Scientist: How does an antibody grip a site where a strand offers backbone hydrogen bonds and a helix mixes greasy side chains with lysines? The target is a heavy metal-associated domain protein from sunflower, Helianthus annuus, and the binder is an Fv.

The target sequence: MLQKKIVINIQTNCEKCRTEAMKAAAKALGVNSVEVQGEDKKRMVVIGEGVDAAALTKLVRKKIKNASLEMVQQL

The starting Fv: VH: QVQLQQSDAELVKPGASVKISCKASGYTSTGYFMHWAKQKPEQGLEWIGYINLLIDLAKYNEKFKGKATLTADKSSSTAYMQLNSLTSEDSAVYFCKRSGQDHWGQGTTLTVSS VL: DIQMTQSPASLSVSVGETVTITCRASENIGNYLAWYQQKQGKSPQLLVYAASNLADGVPSRFSGSGSGTQYSLKINSLQSEDFGSYYCQHSYGESRTFGGGTRLEIK

Colleague: It has to match both polarity and shape. All structures and binding outcomes here are computed predictions, not measurements. Numbering is sequential along each chain. Binder residues carry HC or LC, for heavy or light chain, and untagged residues are the target's. Each step starts from the best design so far, and only improvements are kept.

Scientist: Take HC Tyr32Phe with HC Gly100His. The tyrosine rests on Asn32 and Ser33, and the glycine's backbone hydrogen-bonds to Asn32. What is the effect?

Colleague: Predicted binding suffers, and no reliable pose emerges. Histidine may crowd the approach to Asn32, though the lost hydroxyl could also matter.

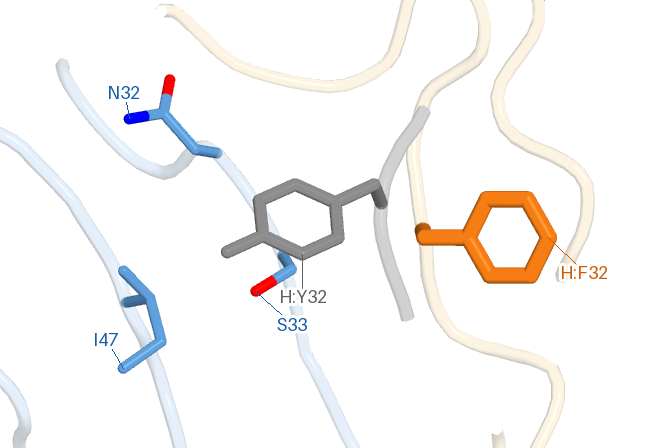
HC Tyr32Phe beside Asn32, Ser33 and Ile47, with the old side chain gray, the new one orange and target residues blue. Throughout, dashed lines are the polar contacts of just the one model drawn; some don't hold up in repeat predictions, and the text doesn't count them.

Scientist: HC Ser99 packs against Asn32 and bonds to its backbone. Do HC Ser99Ala and HC Gly100Lys make a better binder?

Colleague: No, a worse one is predicted, with its placement uncertain. Alanine lacks serine's hydroxyl and lysine adds bulk next door, so either could disturb the hold on Asn32.

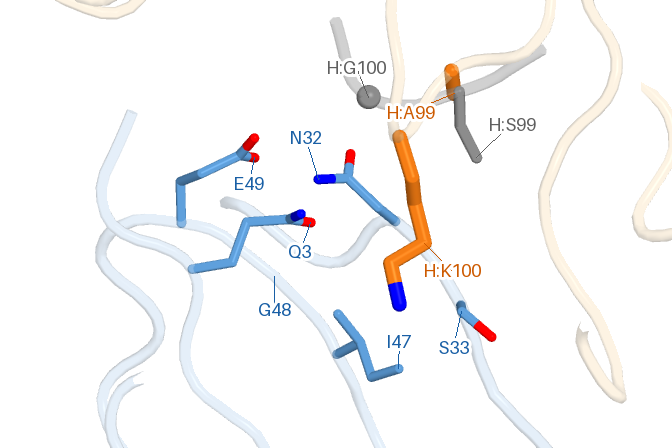
HC Ser99Ala and HC Gly100Lys near Asn32, Ser33 and Glu49, overlaid on the earlier pose.

Scientist: HC Phe33 lies against Ala26 and Asn32, while LC Tyr32 covers Leu29 and bonds to the Gly50 backbone. Do HC Phe33Gly and LC Tyr32Ser gain or lose affinity?

Colleague: They lose predicted affinity, and the complex has no settled arrangement. Removing both rings probably strips away useful packing surface.

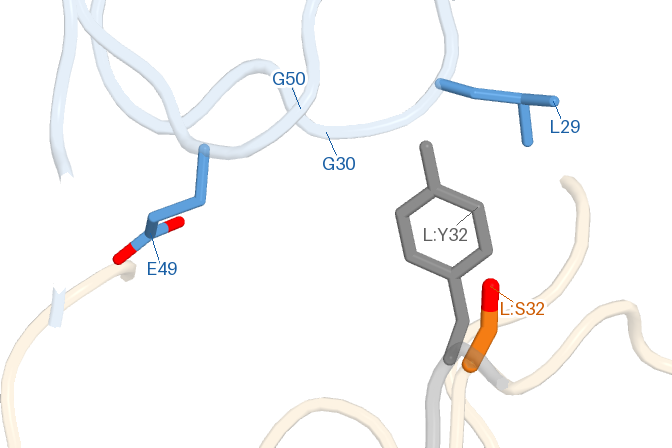
LC Tyr32Ser near Leu29, Gly30 and Gly50, overlaid on the earlier pose.

Scientist: HC Gly31 pairs backbone to backbone with Val34, and HC Ile55 leans on Met22 and Lys23. With HC Gly31Ser and HC Ile55Leu, is binding retained, exceeded or reduced?

Colleague: It falls short in the prediction, without a trustworthy pose. A side chain might hinder the close backbone pairing, or leucine's different branching might suit the helix less.

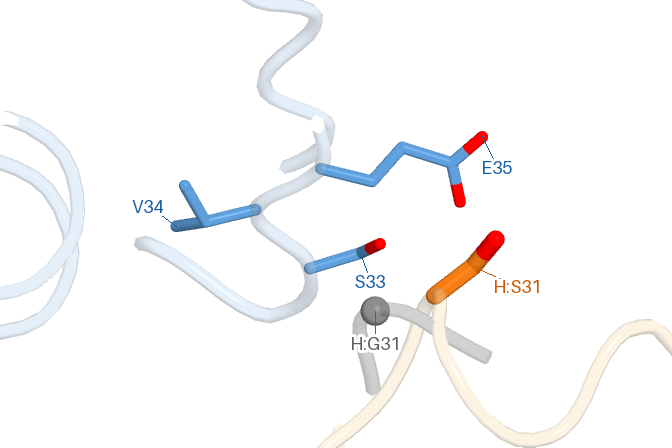
HC Gly31Ser beside Ser33, Val34 and Glu35, overlaid on the earlier pose.

Scientist: How would binding shift with HC Phe33Ile and LC Tyr49Asp? The phenylalanine meets Ala26 and Asn32, and this framework tyrosine packs on Met1 and bonds to its backbone.

Colleague: It would likely weaken, and the model cannot place the Fv confidently. Isoleucine lacks the ring's flat face, and aspartate could bring negative charge near Glu49.

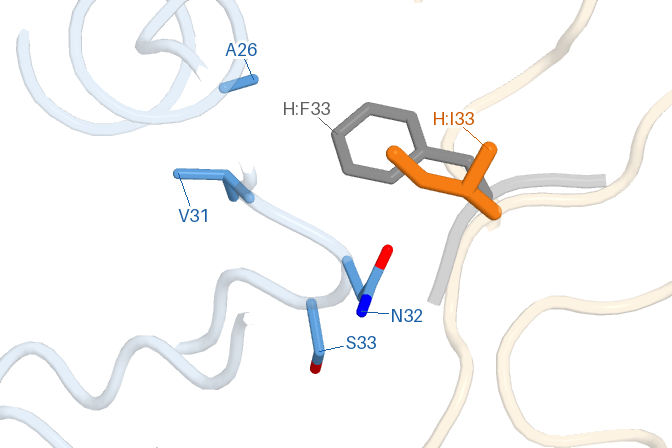
HC Phe33Ile near Ala26, Val31 and Asn32, overlaid on the earlier pose.

Scientist: HC Asn52 only grazes Val34, and LC Tyr92 sits against Leu29. Do HC Asn52Gly and LC Tyr92Val enhance binding?

Colleague: No, they reduce predicted binding and leave the pose in doubt. Valine may be too short to cover Leu29, and glycine could loosen the HC loop.

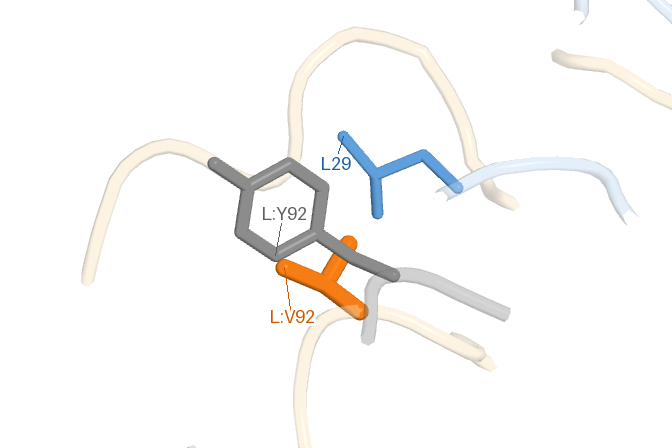
LC Tyr92Val beside Leu29, overlaid on the earlier pose.

Scientist: HC Gln101 packs on Met1. What is the effect of HC Gln101Trp together with LC Tyr92Leu, which replaces that ring against Leu29?

Colleague: The computed effect is unfavourable, with no dependable docking. Leucine, like valine, may be a poor substitute for the ring, but tryptophan's bulk is an equally possible cause.

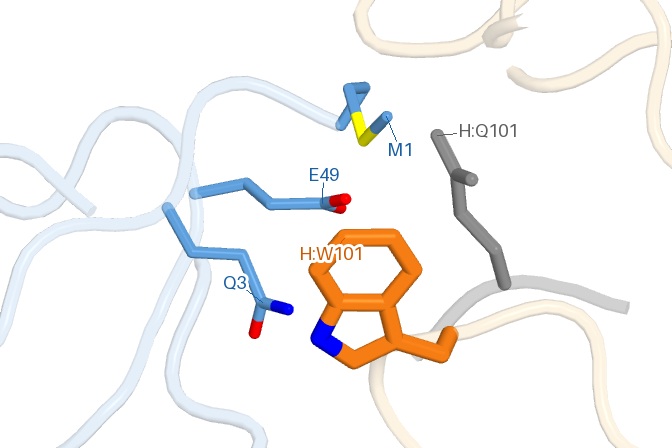
HC Gln101Trp near Met1, Gln3 and Glu49.

Scientist: Do HC Ile55Leu and HC Ser99Arg make a better binder? They replace the isoleucine on Met22 and Lys23 and the serine bonded to Asn32.

Colleague: No, the prediction is worse, and the binding geometry is unresolved. Arginine probably cannot reproduce serine's short-range bond, while the leucine's share remains unknown.

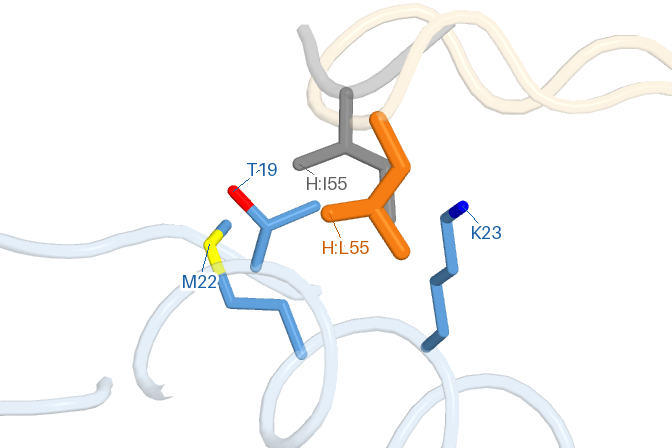
HC Ile55Leu near Thr19, Met22 and Lys23, overlaid on the earlier pose.

Scientist: HC Leu57 rests on Lys23, and LC Tyr49 holds Met1. Do HC Leu57Met and LC Tyr49Ser gain or lose affinity?

Colleague: They gain predicted affinity, and both are carried forward. HC Met57 packs on Ala26 and Lys27, and LC Ser49 hydrogen-bonds to Glu49, although HC Tyr32 slips off Asn32. Flexible methionine may follow the helix better, and a neutral hydroxyl should suit a carboxylate better than the earlier aspartate. Either could account for the gain.

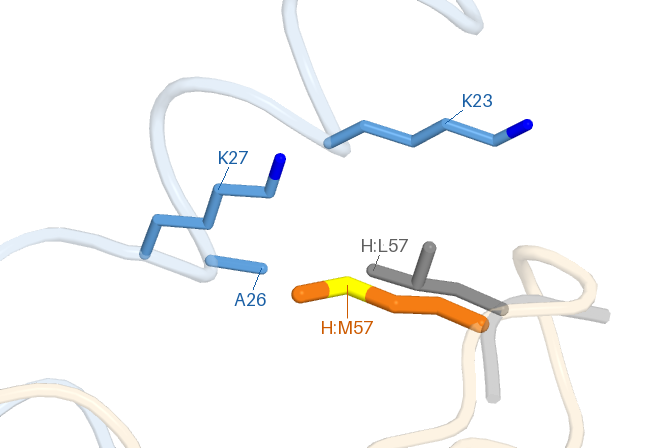
HC Leu57Met beside Lys23, Ala26 and Lys27.

Scientist: In that design, HC Leu54 packs on Met22 and Glu35, and HC Gln101 just brushes Gln3. Do HC Leu54His and HC Gln101Lys retain, exceed or fall short of its binding?

Colleague: They exceed it by a large predicted margin, giving a new best design so far. HC His54 keeps the packing and adds a hydrogen bond to the Val36 backbone. HC Lys101 makes no lasting contact, but LC Ala50 now packs on Glu49 and LC Asn53 bonds to it. Histidine plausibly suits an edge that is both greasy and polar, though lysine could help indirectly.

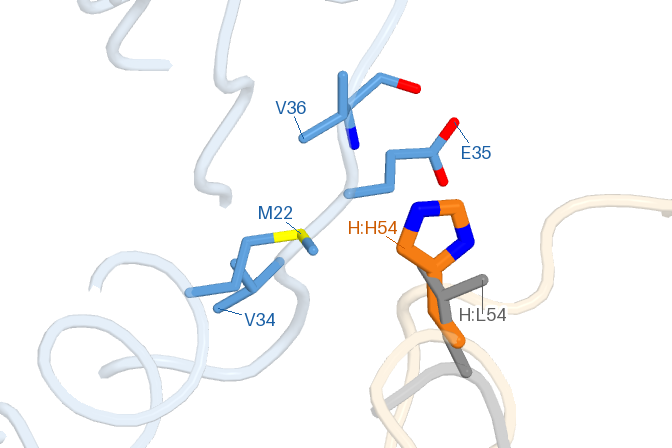
HC Leu54His beside Met22, Glu35 and Val36.

Scientist: How would binding shift with HC His54Phe and LC Gly30Asn? The histidine has that packing and the Val36 bond, while the glycine hardly reaches Met1.

Colleague: It would likely weaken sharply. HC Phe54 packs on Met22, Glu35 and Val36 but loses the hydrogen bond, and LC Asn30 remains marginal. Since neither leucine nor phenylalanine has a side chain that can make this bond, histidine's ring nitrogen probably matters, although the LC mutation cannot be excluded.

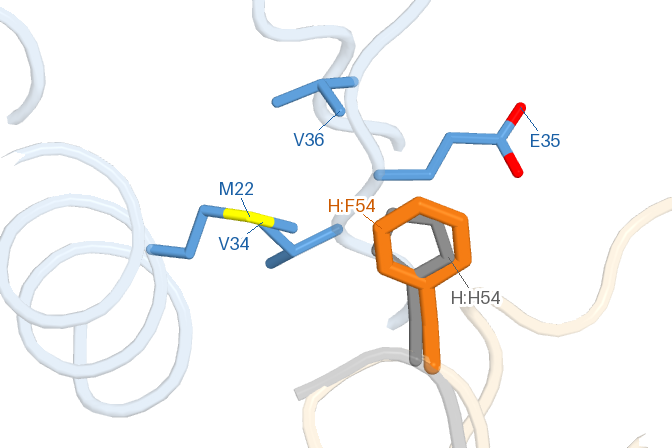
HC His54Phe beside Met22, Glu35 and Val36.

Scientist: HC Tyr32 now rests on Ser33, and HC Phe33 on Ala26 and Asn32. Do HC Tyr32Arg and HC Phe33Val enhance binding?

Colleague: No, predicted binding drops steeply, and no convincing pose remains. Neighbouring rings give way to a flexible charge and a short branch, which probably fit this surface poorly.

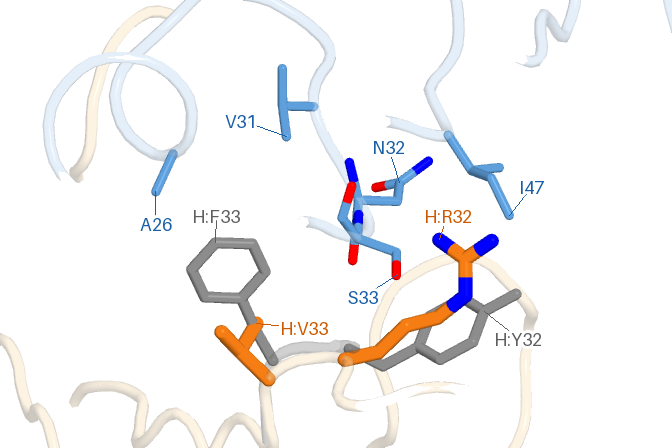
HC Tyr32Arg and HC Phe33Val near Ala26, Asn32 and Ser33, overlaid on the earlier pose.

Scientist: What is the effect of HC Tyr32Ser and HC Ile55Met, replacing the ring on Ser33 and the isoleucine on Met22 and Lys23?

Colleague: Modelled binding suffers greatly. HC Ser32 packs on Ser33 and bonds to it and to the Val34 backbone, but HC Met55 keeps only Met22. Meanwhile, HC Ser29 loses its bond to Glu35, HC Gly31 its backbone bond to Ser33, and HC His54 its packing on Met22. The new bonds seem to come at the expense of the surrounding fit.

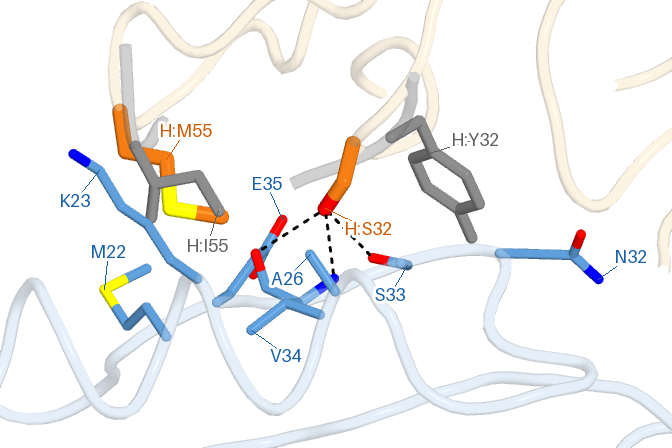
HC Tyr32Ser and HC Ile55Met near Met22, Lys23, Ser33 and Val34.

Scientist: LC Tyr32 covers Met1, Leu29 and Gly30 and bonds to the Gly50 backbone. LC Asn53 bonds to Glu49 and the Met1 backbone. Do LC Tyr32Arg and LC Asn53Pro make a better binder?

Colleague: No, it is predicted to be about the same, so neither is kept. LC Arg32 packs on Met1 and Leu29 and bonds to the backbones of Glu49 and Gly50, and HC Phe33 gains Val31. However, LC Pro53 has no steady contact, LC Ser49 and LC Ala50 release Glu49, and HC Gly100 loses its Asn32 bond. Gains and losses may cancel, with arginine's long stem and polar tip standing in for tyrosine.

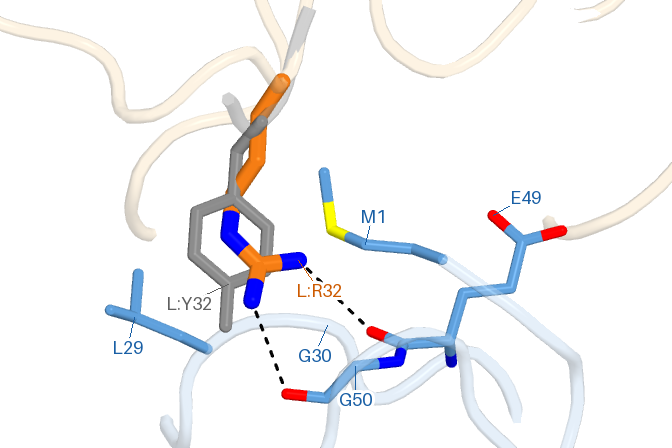
LC Tyr32Arg beside Met1, Leu29, Glu49 and Gly50.

Scientist: HC Ser29 bonds to Glu35, and HC Phe33 still meets Ala26 and Asn32. Do HC Ser29Val and HC Phe33Met gain or lose affinity?

Colleague: They lose a great deal of predicted affinity, and the pose becomes unreliable. Valine has no hydroxyl for Glu35, and methionine may lack the rigidity the ring supplies.

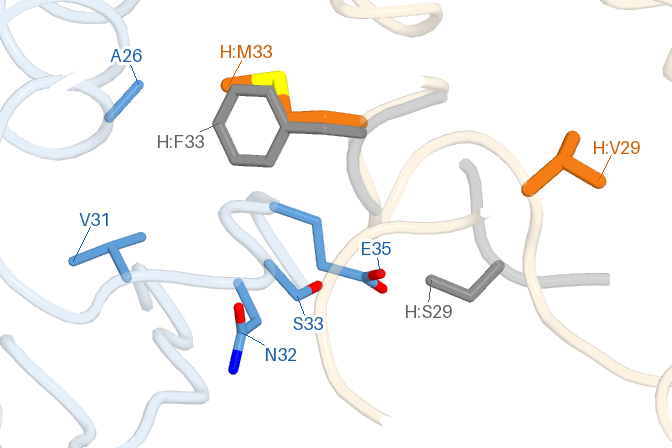
HC Ser29Val and HC Phe33Met near Ala26, Asn32 and Glu35, overlaid on the earlier pose.

Scientist: Consider HC Gly100Asn, where the backbone bonds to Asn32, and LC Tyr32Pro, where the tyrosine spans Met1, Leu29, Gly30 and Gly50. Do they retain, exceed or fall short of the best design so far?

Colleague: They fall far short in the prediction, with no clear binding mode. Asparagine may crowd the glycine's position, and proline has neither the reach nor the hydrogen-bond donor that tyrosine and arginine share.

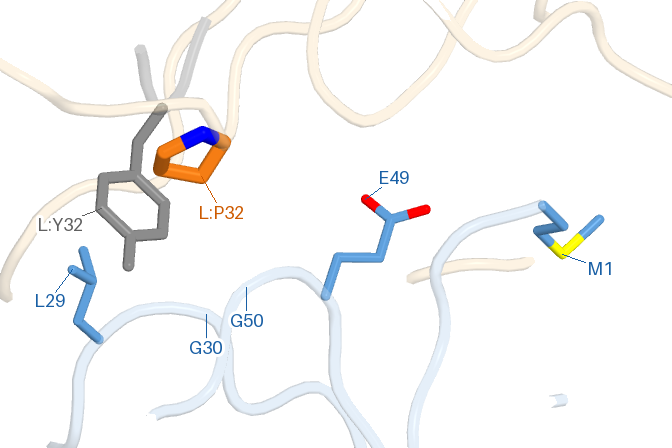
LC Tyr32Pro near Met1, Leu29, Gly30 and Gly50.

Scientist: Which design is best overall?

Colleague: The one carrying HC Leu54His, HC Leu57Met, HC Gln101Lys and LC Tyr49Ser. It is predicted to bind far better than the start, with a confidently modelled interface.

Its sequence: VH: QVQLQQSDAELVKPGASVKISCKASGYTSTGYFMHWAKQKPEQGLEWIGYINLHIDMAKYNEKFKGKATLTADKSSSTAYMQLNSLTSEDSAVYFCKRSGKDHWGQGTTLTVSS VL: DIQMTQSPASLSVSVGETVTITCRASENIGNYLAWYQQKQGKSPQLLVSAASNLADGVPSRFSGSGSGTQYSLKINSLQSEDFGSYYCQHSYGESRTFGGGTRLEIK

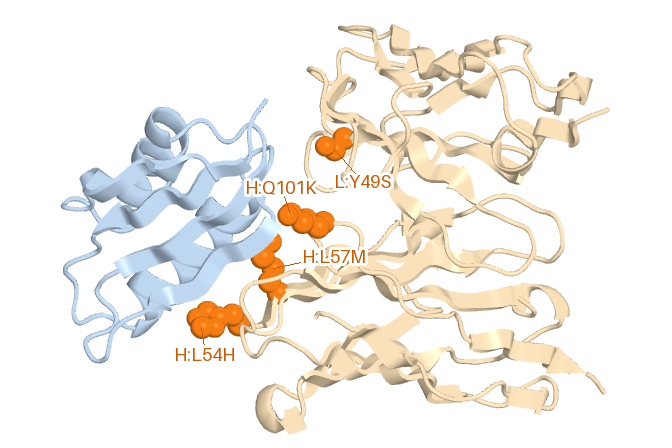
The final complex, with the target pale blue, the binder pale orange and side chains that differ from the start as orange spheres.

Scientist: So what does this target want from a binder?

Colleague: Along the strand from Asn32 to Val36, the predictions favor close hydrogen bonding: hydroxyls at HC Ser29 and HC Ser99, the backbones of HC Gly31 and HC Gly100, and a polar ring at HC His54. They favor aromatic packing from HC Tyr32 and HC Phe33, with hydrophobic HC Ile55 and HC Met57 along the helix. Around Leu29, they favor LC Tyr92 and a long side chain with a donor tip at LC position 32. Glu49 suits neutral donors such as LC Ser49 and LC Asn53, though losing those bonds can apparently be offset.

Every step changes a pair of residues, so individual assignments remain inferences. Still, the predictions argue against enlarging the interface glycines, replacing HC Phe33 or LC Tyr92 with nonaromatic residues, putting an acid near Glu49, or giving up the hydrogen bond at HC position 54 for packing alone.